# Nanobody variants against a protein tyrosine phosphatase

The target is a protein tyrosine phosphatase, possibly a single domain of a larger protein.

Target sequence: MPPIRVLFVCAKNQWRSPTAAAIYQNDARLTVRSAGLSPQSRCVVSAKLLAWADLVMVMENRHAARLRERFRAEMELPEIVSLDIPDDFPFMDATLIDLLRSAVEIQLDDWLAS

Its site has a mostly hydrophobic stretch, made of helical A22, I23, Y24, A94 and I97 and loop residues F91 and M92. Alongside lie a polar loop, N26 to R29, and the charged helical residues D98, R101 and E105.

The binder is a 119-residue nanobody, numbered sequentially along its chain rather than by an antibody scheme.

Starting sequence: QVQLVESGGGLVQAGGSLRLSCAASGYTFSIFFMGWYRQAPGKERELVAGIFIDDGTTYYADSVKGRFTISRDNAKNTVYLQMNSLKPEDTAVYYCAAFAGLRSLVIYWGQGTQVTVSS

Here is the predicted structure of the unmutated complex.
Amino acid sequence: MPPIRVLFVCAKNQWRSPTAAAIYQNDARLTVRSAGLSPQSRCVVSAKLLAWADLVMVMENRHAARLRERFRAEMELPEIVSLDIPDDFPFMDATLIDLLRSAVEIQLDDWLAS
Amino acid sequence: QVQLVESGGGLVQAGGSLRLSCAASGYTFSIFFMGWYRQAPGKERELVAGIFIDDGTTYYADSVKGRFTISRDNAKNTVYLQMNSLKPEDTAVYYCAAFAGLRSLVIYWGQGTQVTVSS
Repeated sequence: MPPIRVLFVCAKNQWRSPTAAAIYQNDARLTVRSAGLSPQSRCVVSAKLLAWADLVMVMENRHAARLRERFRAEMELPEIVSLDIPDDFPFMDATLIDLLRSAVEIQLDDWLAS
Repeated sequence: QVQLVESGGGLVQAGGSLRLSCAASGYTFSIFFMGWYRQAPGKERELVAGIFIDDGTTYYADSVKGRFTISRDNAKNTVYLQMNSLKPEDTAVYYCAAFAGLRSLVIYWGQGTQVTVSS
């Protein structure tokens, strides 16, 4: 089966989404990228990135709402799910990694079951 | 299996410097990130500095930016942490970590090396 193209999105692309991308970068089930909603992000989410993705994993439901509000008139959006990871952790924090692994694996199981 | 061996910890006066080393051995070809975490008593382990093996991209915690430098020996799976302008707040056990895996993530940890900064 081809790898799932997953885009991880958080507000600033500093902590949560880059951590998710880093820990899954060698996973053969996925091809991963990360982006942020804020213009200050290292990589700002774009229609091109959304068009590339099979599945978008946002860190909070409000990020999903912002993506839909910003892009739904411009393009057909991929599936967007929220991991529900709070903004309490720096990059590659050990607790953040455990939370991300648990949440991402649930979403991957759901994807493969559908 | 990956084994990590840290060295270079010790006691130093505030304002001083230490250099930590972490040598990775064993089944190292799938390591993609190496870093230094630290843990002070009663606190959670935090990433201090890290380096991605493929492109050399580095990360530093805000508390150590400008004072600490991570580097890698390209011919070896060895990373170094140069710690300058040390503060009592830097006192912790420092752990080397290696992130590895071709199909799923495995994190390897060193045994830790104590760094104590006296005022």

All structures here are models, and every effect on binding is an estimate that no experiment has tested. Each variant is compared with the parent, the best design up to that point. Replacements are always in the binder.

## The CDRs across the site

The first variant combines F33→Y in CDR1 with F99→L and R103→I in CDR3. Following these replacements, the binder is predicted to bind much more tightly. Y33 keeps the contact with target M92. The smaller L99 stays against target I23 but lets go of M92 and I97. Where R103 only grazed target N26 and D27, I103 rests against R29 and hydrogen-bonds to it through the backbone. Elsewhere, binder F32 gains target I23, Y37 gains A94 and F52 gains M92, while L47 leaves M92. The hydrophobic contacts appear to settle into a better arrangement, though no single replacement can take the credit. This variant becomes the parent.

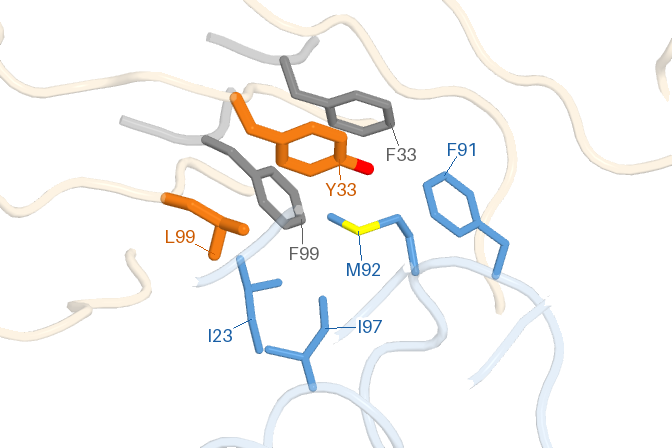
F99→L and F33→Y beside target I23, F91, M92 and I97, with old side chains gray, new ones orange and target residues blue. In every panel, a dashed line is a polar contact in that particular model; only those that persist from model to model count as bonds in the text.

With F32→L in CDR1 and D54→H in CDR2, the modeled grip is far worse. L32 touches target I23, Q25 and N26 as the phenylalanine did, and H54, like the aspartate, only brushes N26. The losses are in CDR3, where binder L102 drops its backbone hydrogen bond with target A28 and I107 leaves target R101. The local contacts do not explain this. The parent stays.

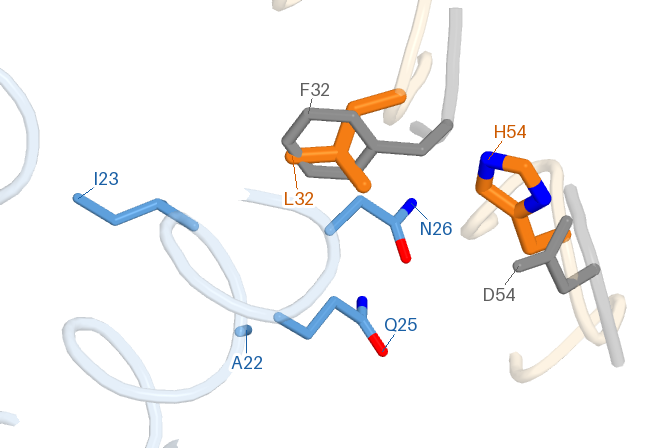
F32→L and D54→H near target A22, I23, Q25 and N26.

With Y33→N, F52→I in CDR2 and S104→A in CDR3, the predicted complex seems much more loosely bound. In the parent, Y33 meets target M92, F52 spans A22, F91 and M92, and S104 skims D27, R29 and E105. The variant cannot be placed reliably. Removing both rings from around M92 is a plausible cause, but the replacements are not separated.

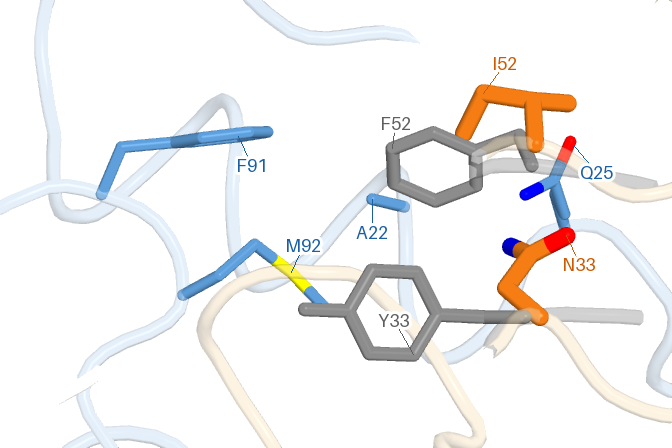
F52→I and Y33→N laid onto the parent's pose, with target A22, Q25, F91 and M92.

For I103→S alone, the prediction is a large loss of affinity. Isoleucine lies against target R29, whereas the serine variant has no dependable pose. Serine still has the backbone needed for a hydrogen bond, so the missing side-chain bulk is the likelier problem.

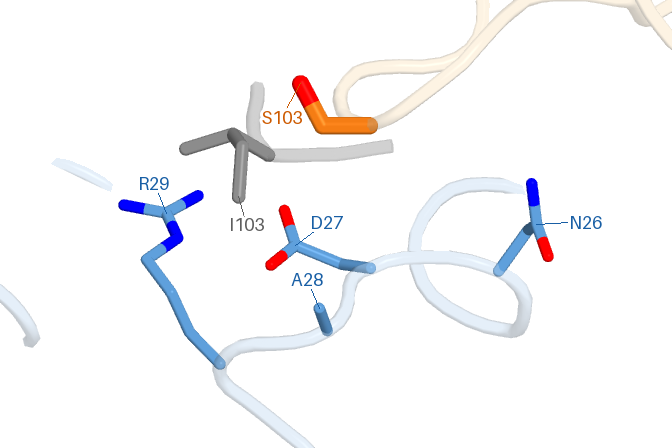
I103→S beside target N26, D27, A28 and R29.

Pairing Y59→L in CDR2 with I103→L greatly weakens computed binding. L59 still touches target F91. L103 gives up R29 and instead forms backbone hydrogen bonds with target D27 and A28. This shift along the loop may be costly, or leucine may cover F91 less well than tyrosine does. The parent is kept.

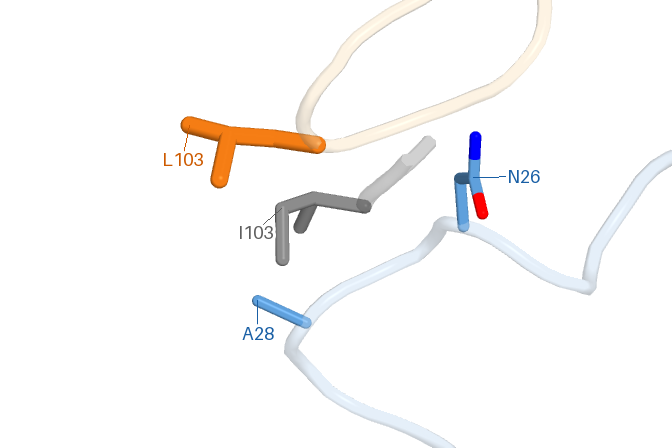
I103→L with the parent laid onto the variant's pose, near target N26 and A28.

## The F91–M92 patch and the CDR3 contacts

Following F52→L, the binder is expected to bind far less tightly. Position 52 leaves target A22, F91 and M92 and meets W15 in a different pose. Leucine is hydrophobic too, so the patch seems to need something more specific, probably the broad, flat face of a ring.

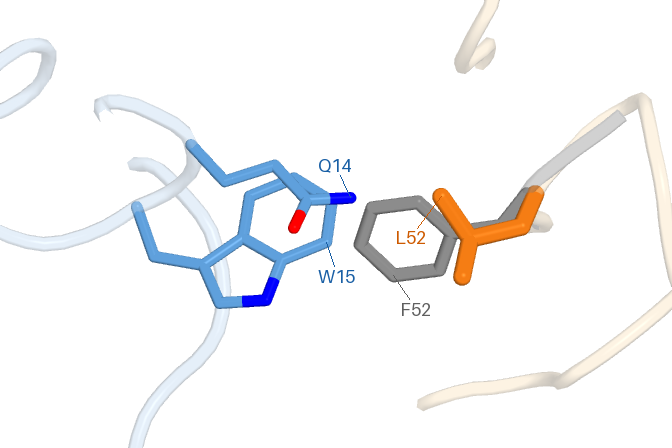
F52→L with the parent laid onto the variant's pose, near target Q14 and W15.

With S104→G and L105→F, both in CDR3, the binder is predicted to grip better. G104 turns a glancing contact into a backbone hydrogen bond with target D27. F105 retains the leucine's contacts with target I23 and R101 and extends to Y24 and I97. Binder G101 also regains a backbone hydrogen bond to target N26 that the starting design had. Glycine may let the loop bend closer while the ring fills more of the space between the helices, but their shares are unknown. Both carry forward in the new parent.

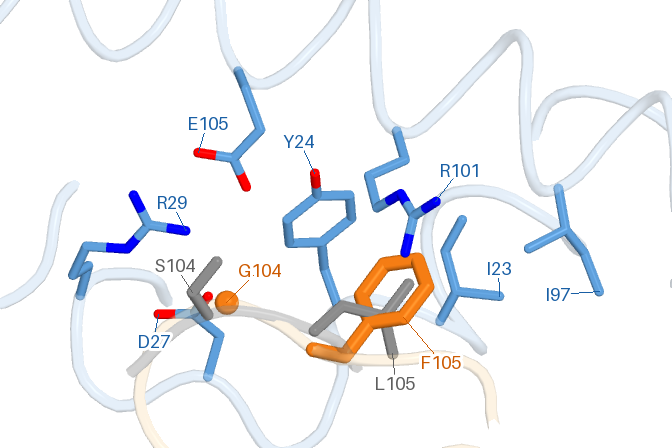
L105→F and S104→G among target I23, Y24, D27, R29, I97, R101 and E105.

With F52→V, the modeled complex seems far looser, and no reliable pose emerges. Valine is short and branches close to the backbone, so it probably cannot bridge target A22, F91 and M92 as phenylalanine does.

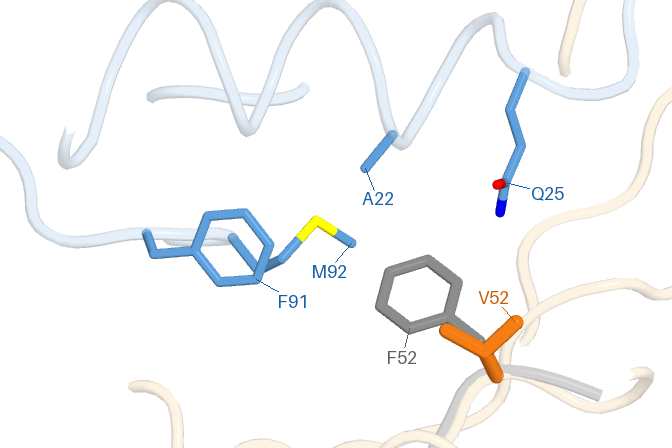
F52→V laid onto the parent's pose, with target A22, Q25, F91 and M92.

For F52→W with G104→M, a large drop in affinity is predicted. The model cannot settle on a placement. Tryptophan may be too big for the space by target F91 and M92, or methionine may hinder the backbone's approach to target D27. This pair cannot show whether a larger ring is acceptable at 52.

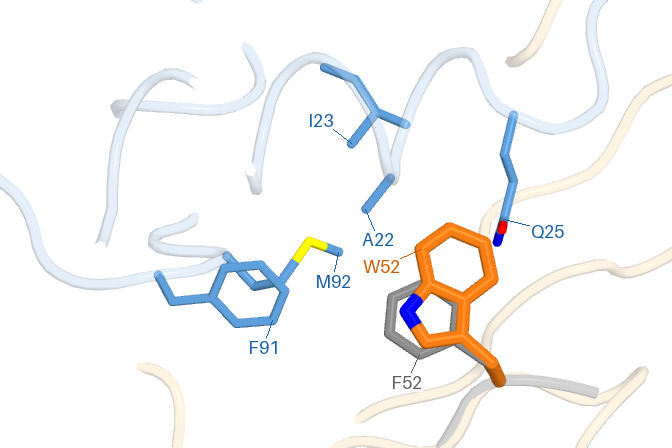
F52→W laid onto the parent's pose, with target A22, I23, Q25, F91 and M92.

Y33→L by itself sharply weakens predicted binding and leaves the pose uncertain. Both phenylalanine and tyrosine at this position sit against target M92. Aromatic rings pair well with methionine's polarizable sulfur, and leucine presumably offers too little in their place.

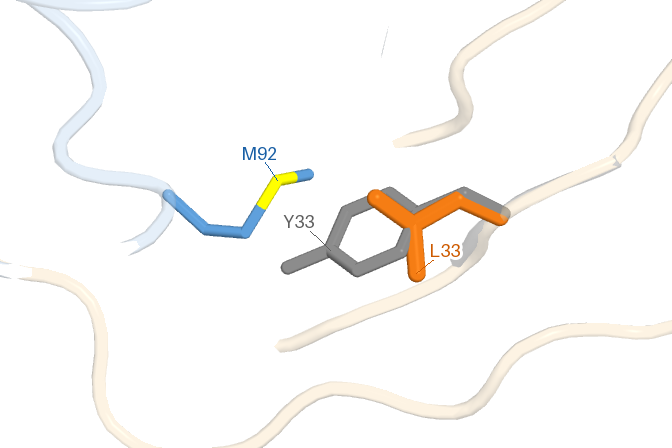
Y33→L laid onto the parent's pose, beside target M92.

Following I107→L in CDR3, the binder is computed to bind much less tightly. Isoleucine lies against target I97 and R101, while leucine makes no lasting contact. Binder G101 also loses its hydrogen bond to target N26, and L47 returning to target M92 does not compensate. The two side chains are isomers, which points to shape: branching next to the backbone may suit this strand and aim the side chain at the helix.

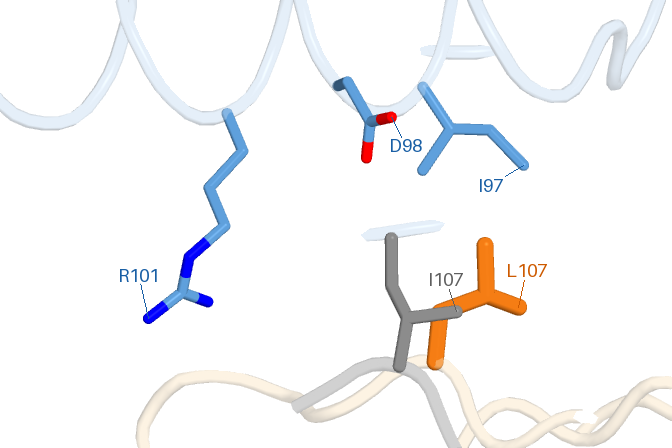
I107→L beside target I97, D98 and R101.

With F32→Y, F52→K and F105→I, the predicted grip is far worse. The variant has no trustworthy pose. In the parent, F32 touches target I23 and N26, F52 covers the F91–M92 patch and F105 lies between the helices. A charge on that hydrophobic patch is a likely liability, though the other replacements may contribute.

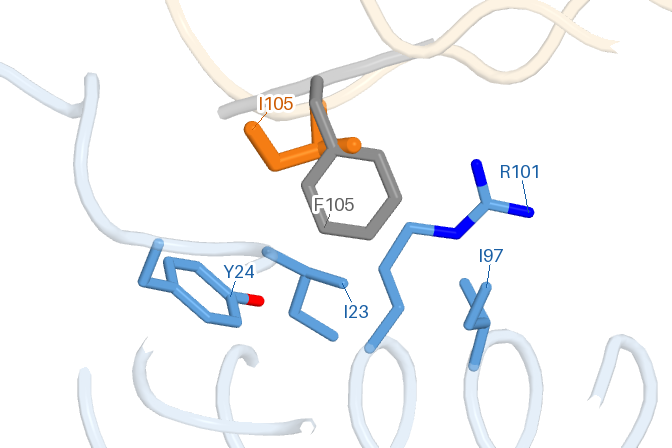
F105→I laid onto the parent's pose, with target I23, Y24, I97 and R101.

## The N26–R29 loop

With I103→N and G104→W, the computed complex seems much more loosely bound. The pose shifts, so that N103 leaves target R29 and just grazes C43, while W104 trades the D27 hydrogen bond for contact with target R33. Binder G101 loses target N26, F105 loses I97 and I107 loses R101. A bulky ring where glycine approached the loop could displace CDR3, although the shorter residue at 103 may also matter.

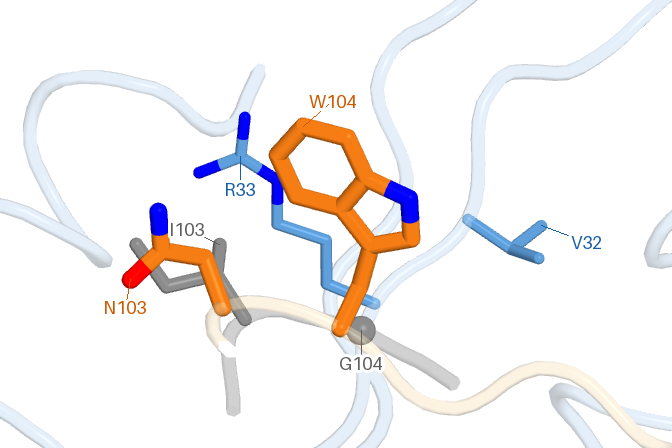
G104→W and I103→N with the parent laid onto the variant's pose, near target V32 and R33.

For I103→R, which restores the starting residue, the prediction is a gain of affinity. Arginine keeps the contact with target R29. Binder D54 gains a hydrogen bond to target N26, while binder G101 loses its own. Despite their like charges, arginines can lie together along their long side chains, and nearby target D27 may ease the repulsion. The result suggests that the first variant's gain owed more to its other replacements, though the surroundings have since changed. This variant becomes the parent.

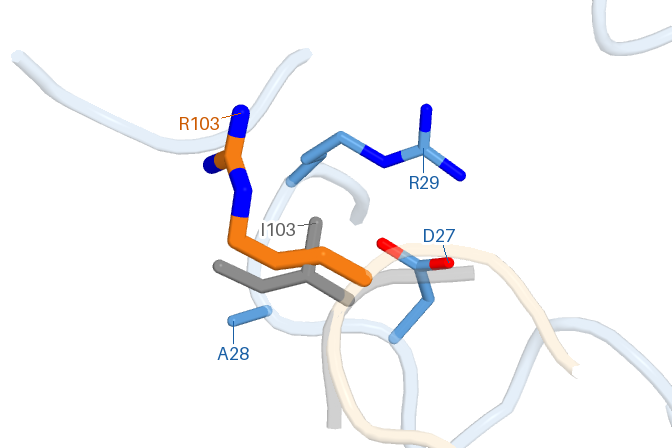
I103→R beside target D27, A28 and R29.

D54→L leaves predicted binding about as it is. The hydrogen bond to target N26 gives way to nonpolar contact with the same residue, so that bond appears dispensable. The parent keeps D54.

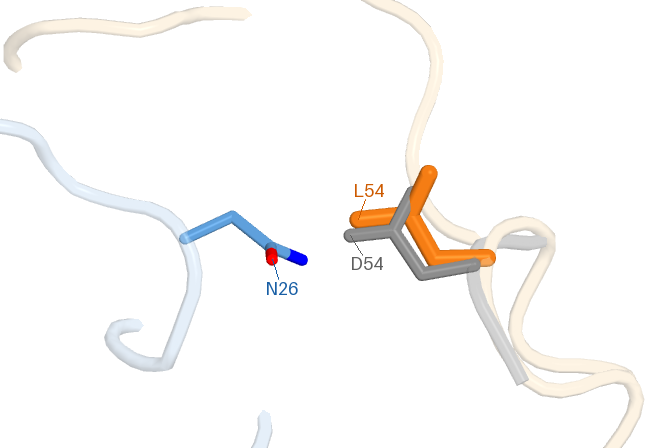
D54→L beside target N26.

## CDR2 and its neighbors

Following F52→L, Y59→A and L99→S, the binder is predicted to bind far less tightly. No credible pose is found. Each replacement trims a side chain that met the hydrophobic stretch: F52 at target A22, F91 and M92, Y59 at F91, and L99 at I23. F52→L was already damaging alone, so little can be concluded about the others.

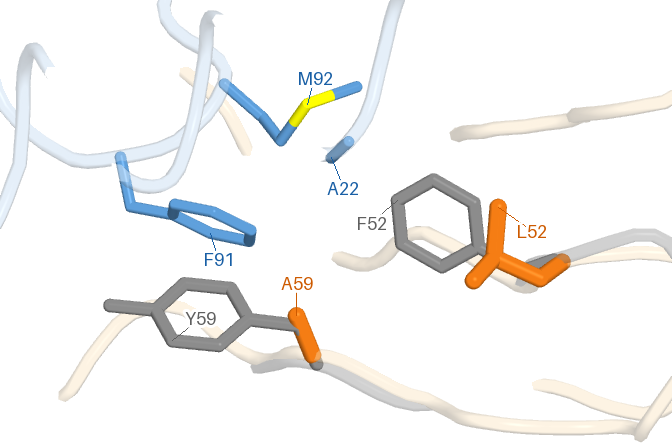
F52→L and Y59→A laid onto the parent's pose, with target A22, F91 and M92.

With Y59→M, the modeled grip is about the same. Methionine keeps target F91 and also reaches M92. A long, flexible, nonpolar chain can apparently stand in for the ring here, though the added contact brings no clear benefit. Y59 stays.

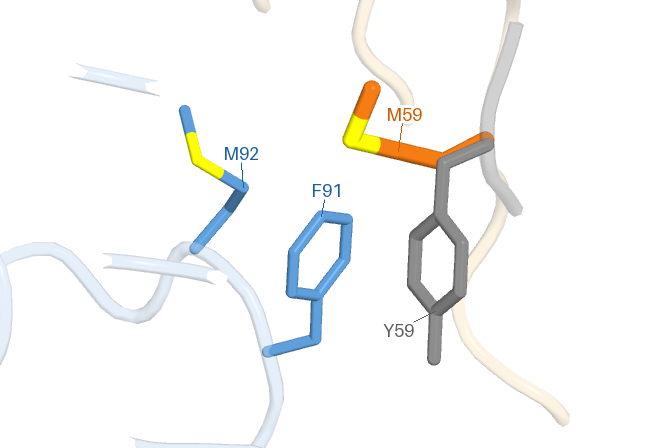
Y59→M beside target F91 and M92.

With Y59→F, L99→V and R103→N, the predicted complex seems far looser. Its pose is unresolved. Since methionine works at 59, losing the tyrosine hydroxyl near target F91 is an unlikely explanation. Suspicion falls on valine being too short for target I23, or asparagine too short for target R29, but neither is isolated.

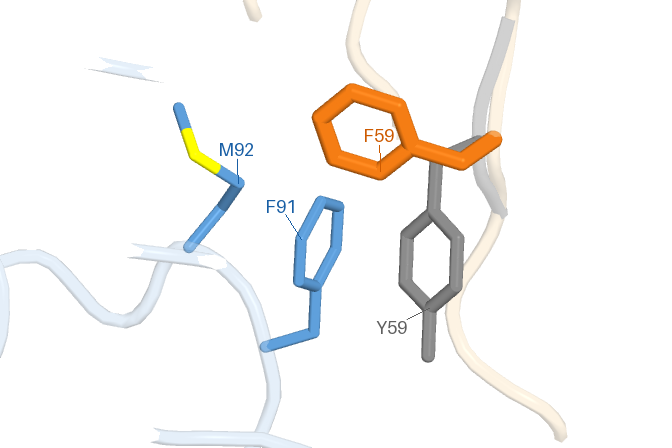
Y59→F laid onto the parent's pose, with target F91 and M92.

For Y33→K with D54→E, the expected outcome is a large loss of affinity. The binder again lacks a reliable placement. Lysine replaces the ring beside target M92 with a charged chain, and glutamate lengthens the side chain that hydrogen-bonded to target N26. Given the earlier results at these positions, lysine is the likelier cause. The parent stands.

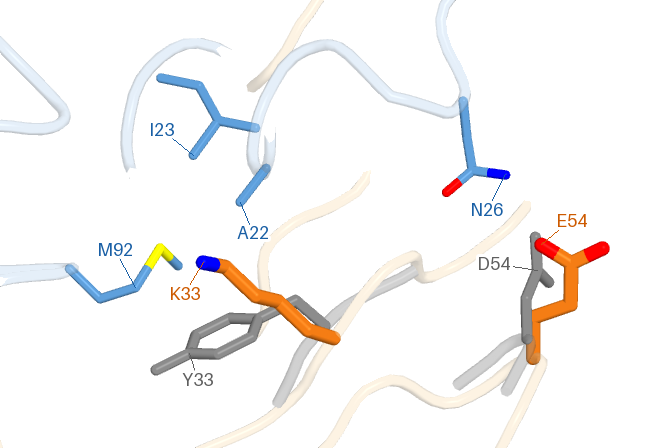
Y33→K and D54→E laid onto the parent's pose, with target A22, I23, N26 and M92.

## The resulting complex

The best design is the parent produced by I103→R. It differs from the start by F33→Y, F99→L, S104→G and L105→F. Its interface is modeled with confidence, and it is predicted to bind far better than the starting nanobody.

Final sequence: QVQLVESGGGLVQAGGSLRLSCAASGYTFSIFYMGWYRQAPGKERELVAGIFIDDGTTYYADSVKGRFTISRDNAKNTVYLQMNSLKPEDTAVYYCAALAGLRGFVIYWGQGTQVTVSS

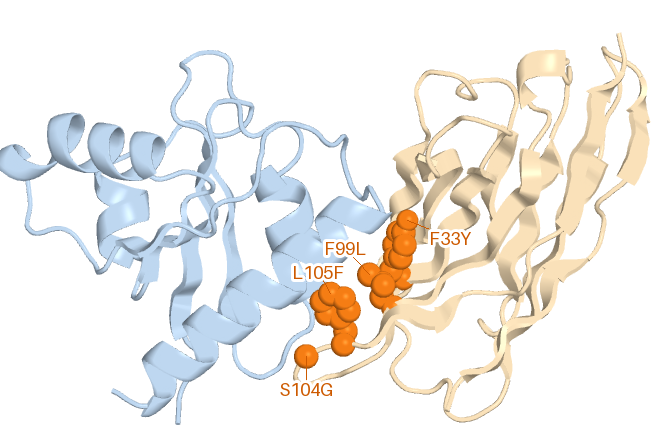
The whole final complex, with the target pale blue, the binder pale orange and side chains that differ from the start as orange spheres.

## What the target wants

Around target A22, F91 and M92, the predictions favor aromatic side chains, with phenylalanine at binder 52 and tyrosine at 33. Position 59 accepts tyrosine or methionine against F91. The binder framework helps too, with Y37 hydrogen-bonding to the M92 backbone and joining W109 against target A94.

On the helices, the favored design sets binder F32 and L99 against target I23, F105 across I23, Y24, I97 and R101, and I107 against I97 and R101. Of these, only the preference for isoleucine at 107 is shown by a single replacement.

Along the polar loop, the models favor backbone hydrogen bonds, from binder L102 to target A28 and from G104 to D27. Position 103 does best with a substantial side chain against target R29, arginine ahead of isoleucine. Position 54 takes aspartate or leucine about equally.

The predictions argue against leucine at 33 or 107, leucine or valine at 52, and serine at 103. Charges at 33 or 52 and bulk at 104 also look unfavorable, though they appear only alongside other replacements. Across this site, similar hydrophobicity is no guarantee that one side chain can replace another, and shape appears to matter as much.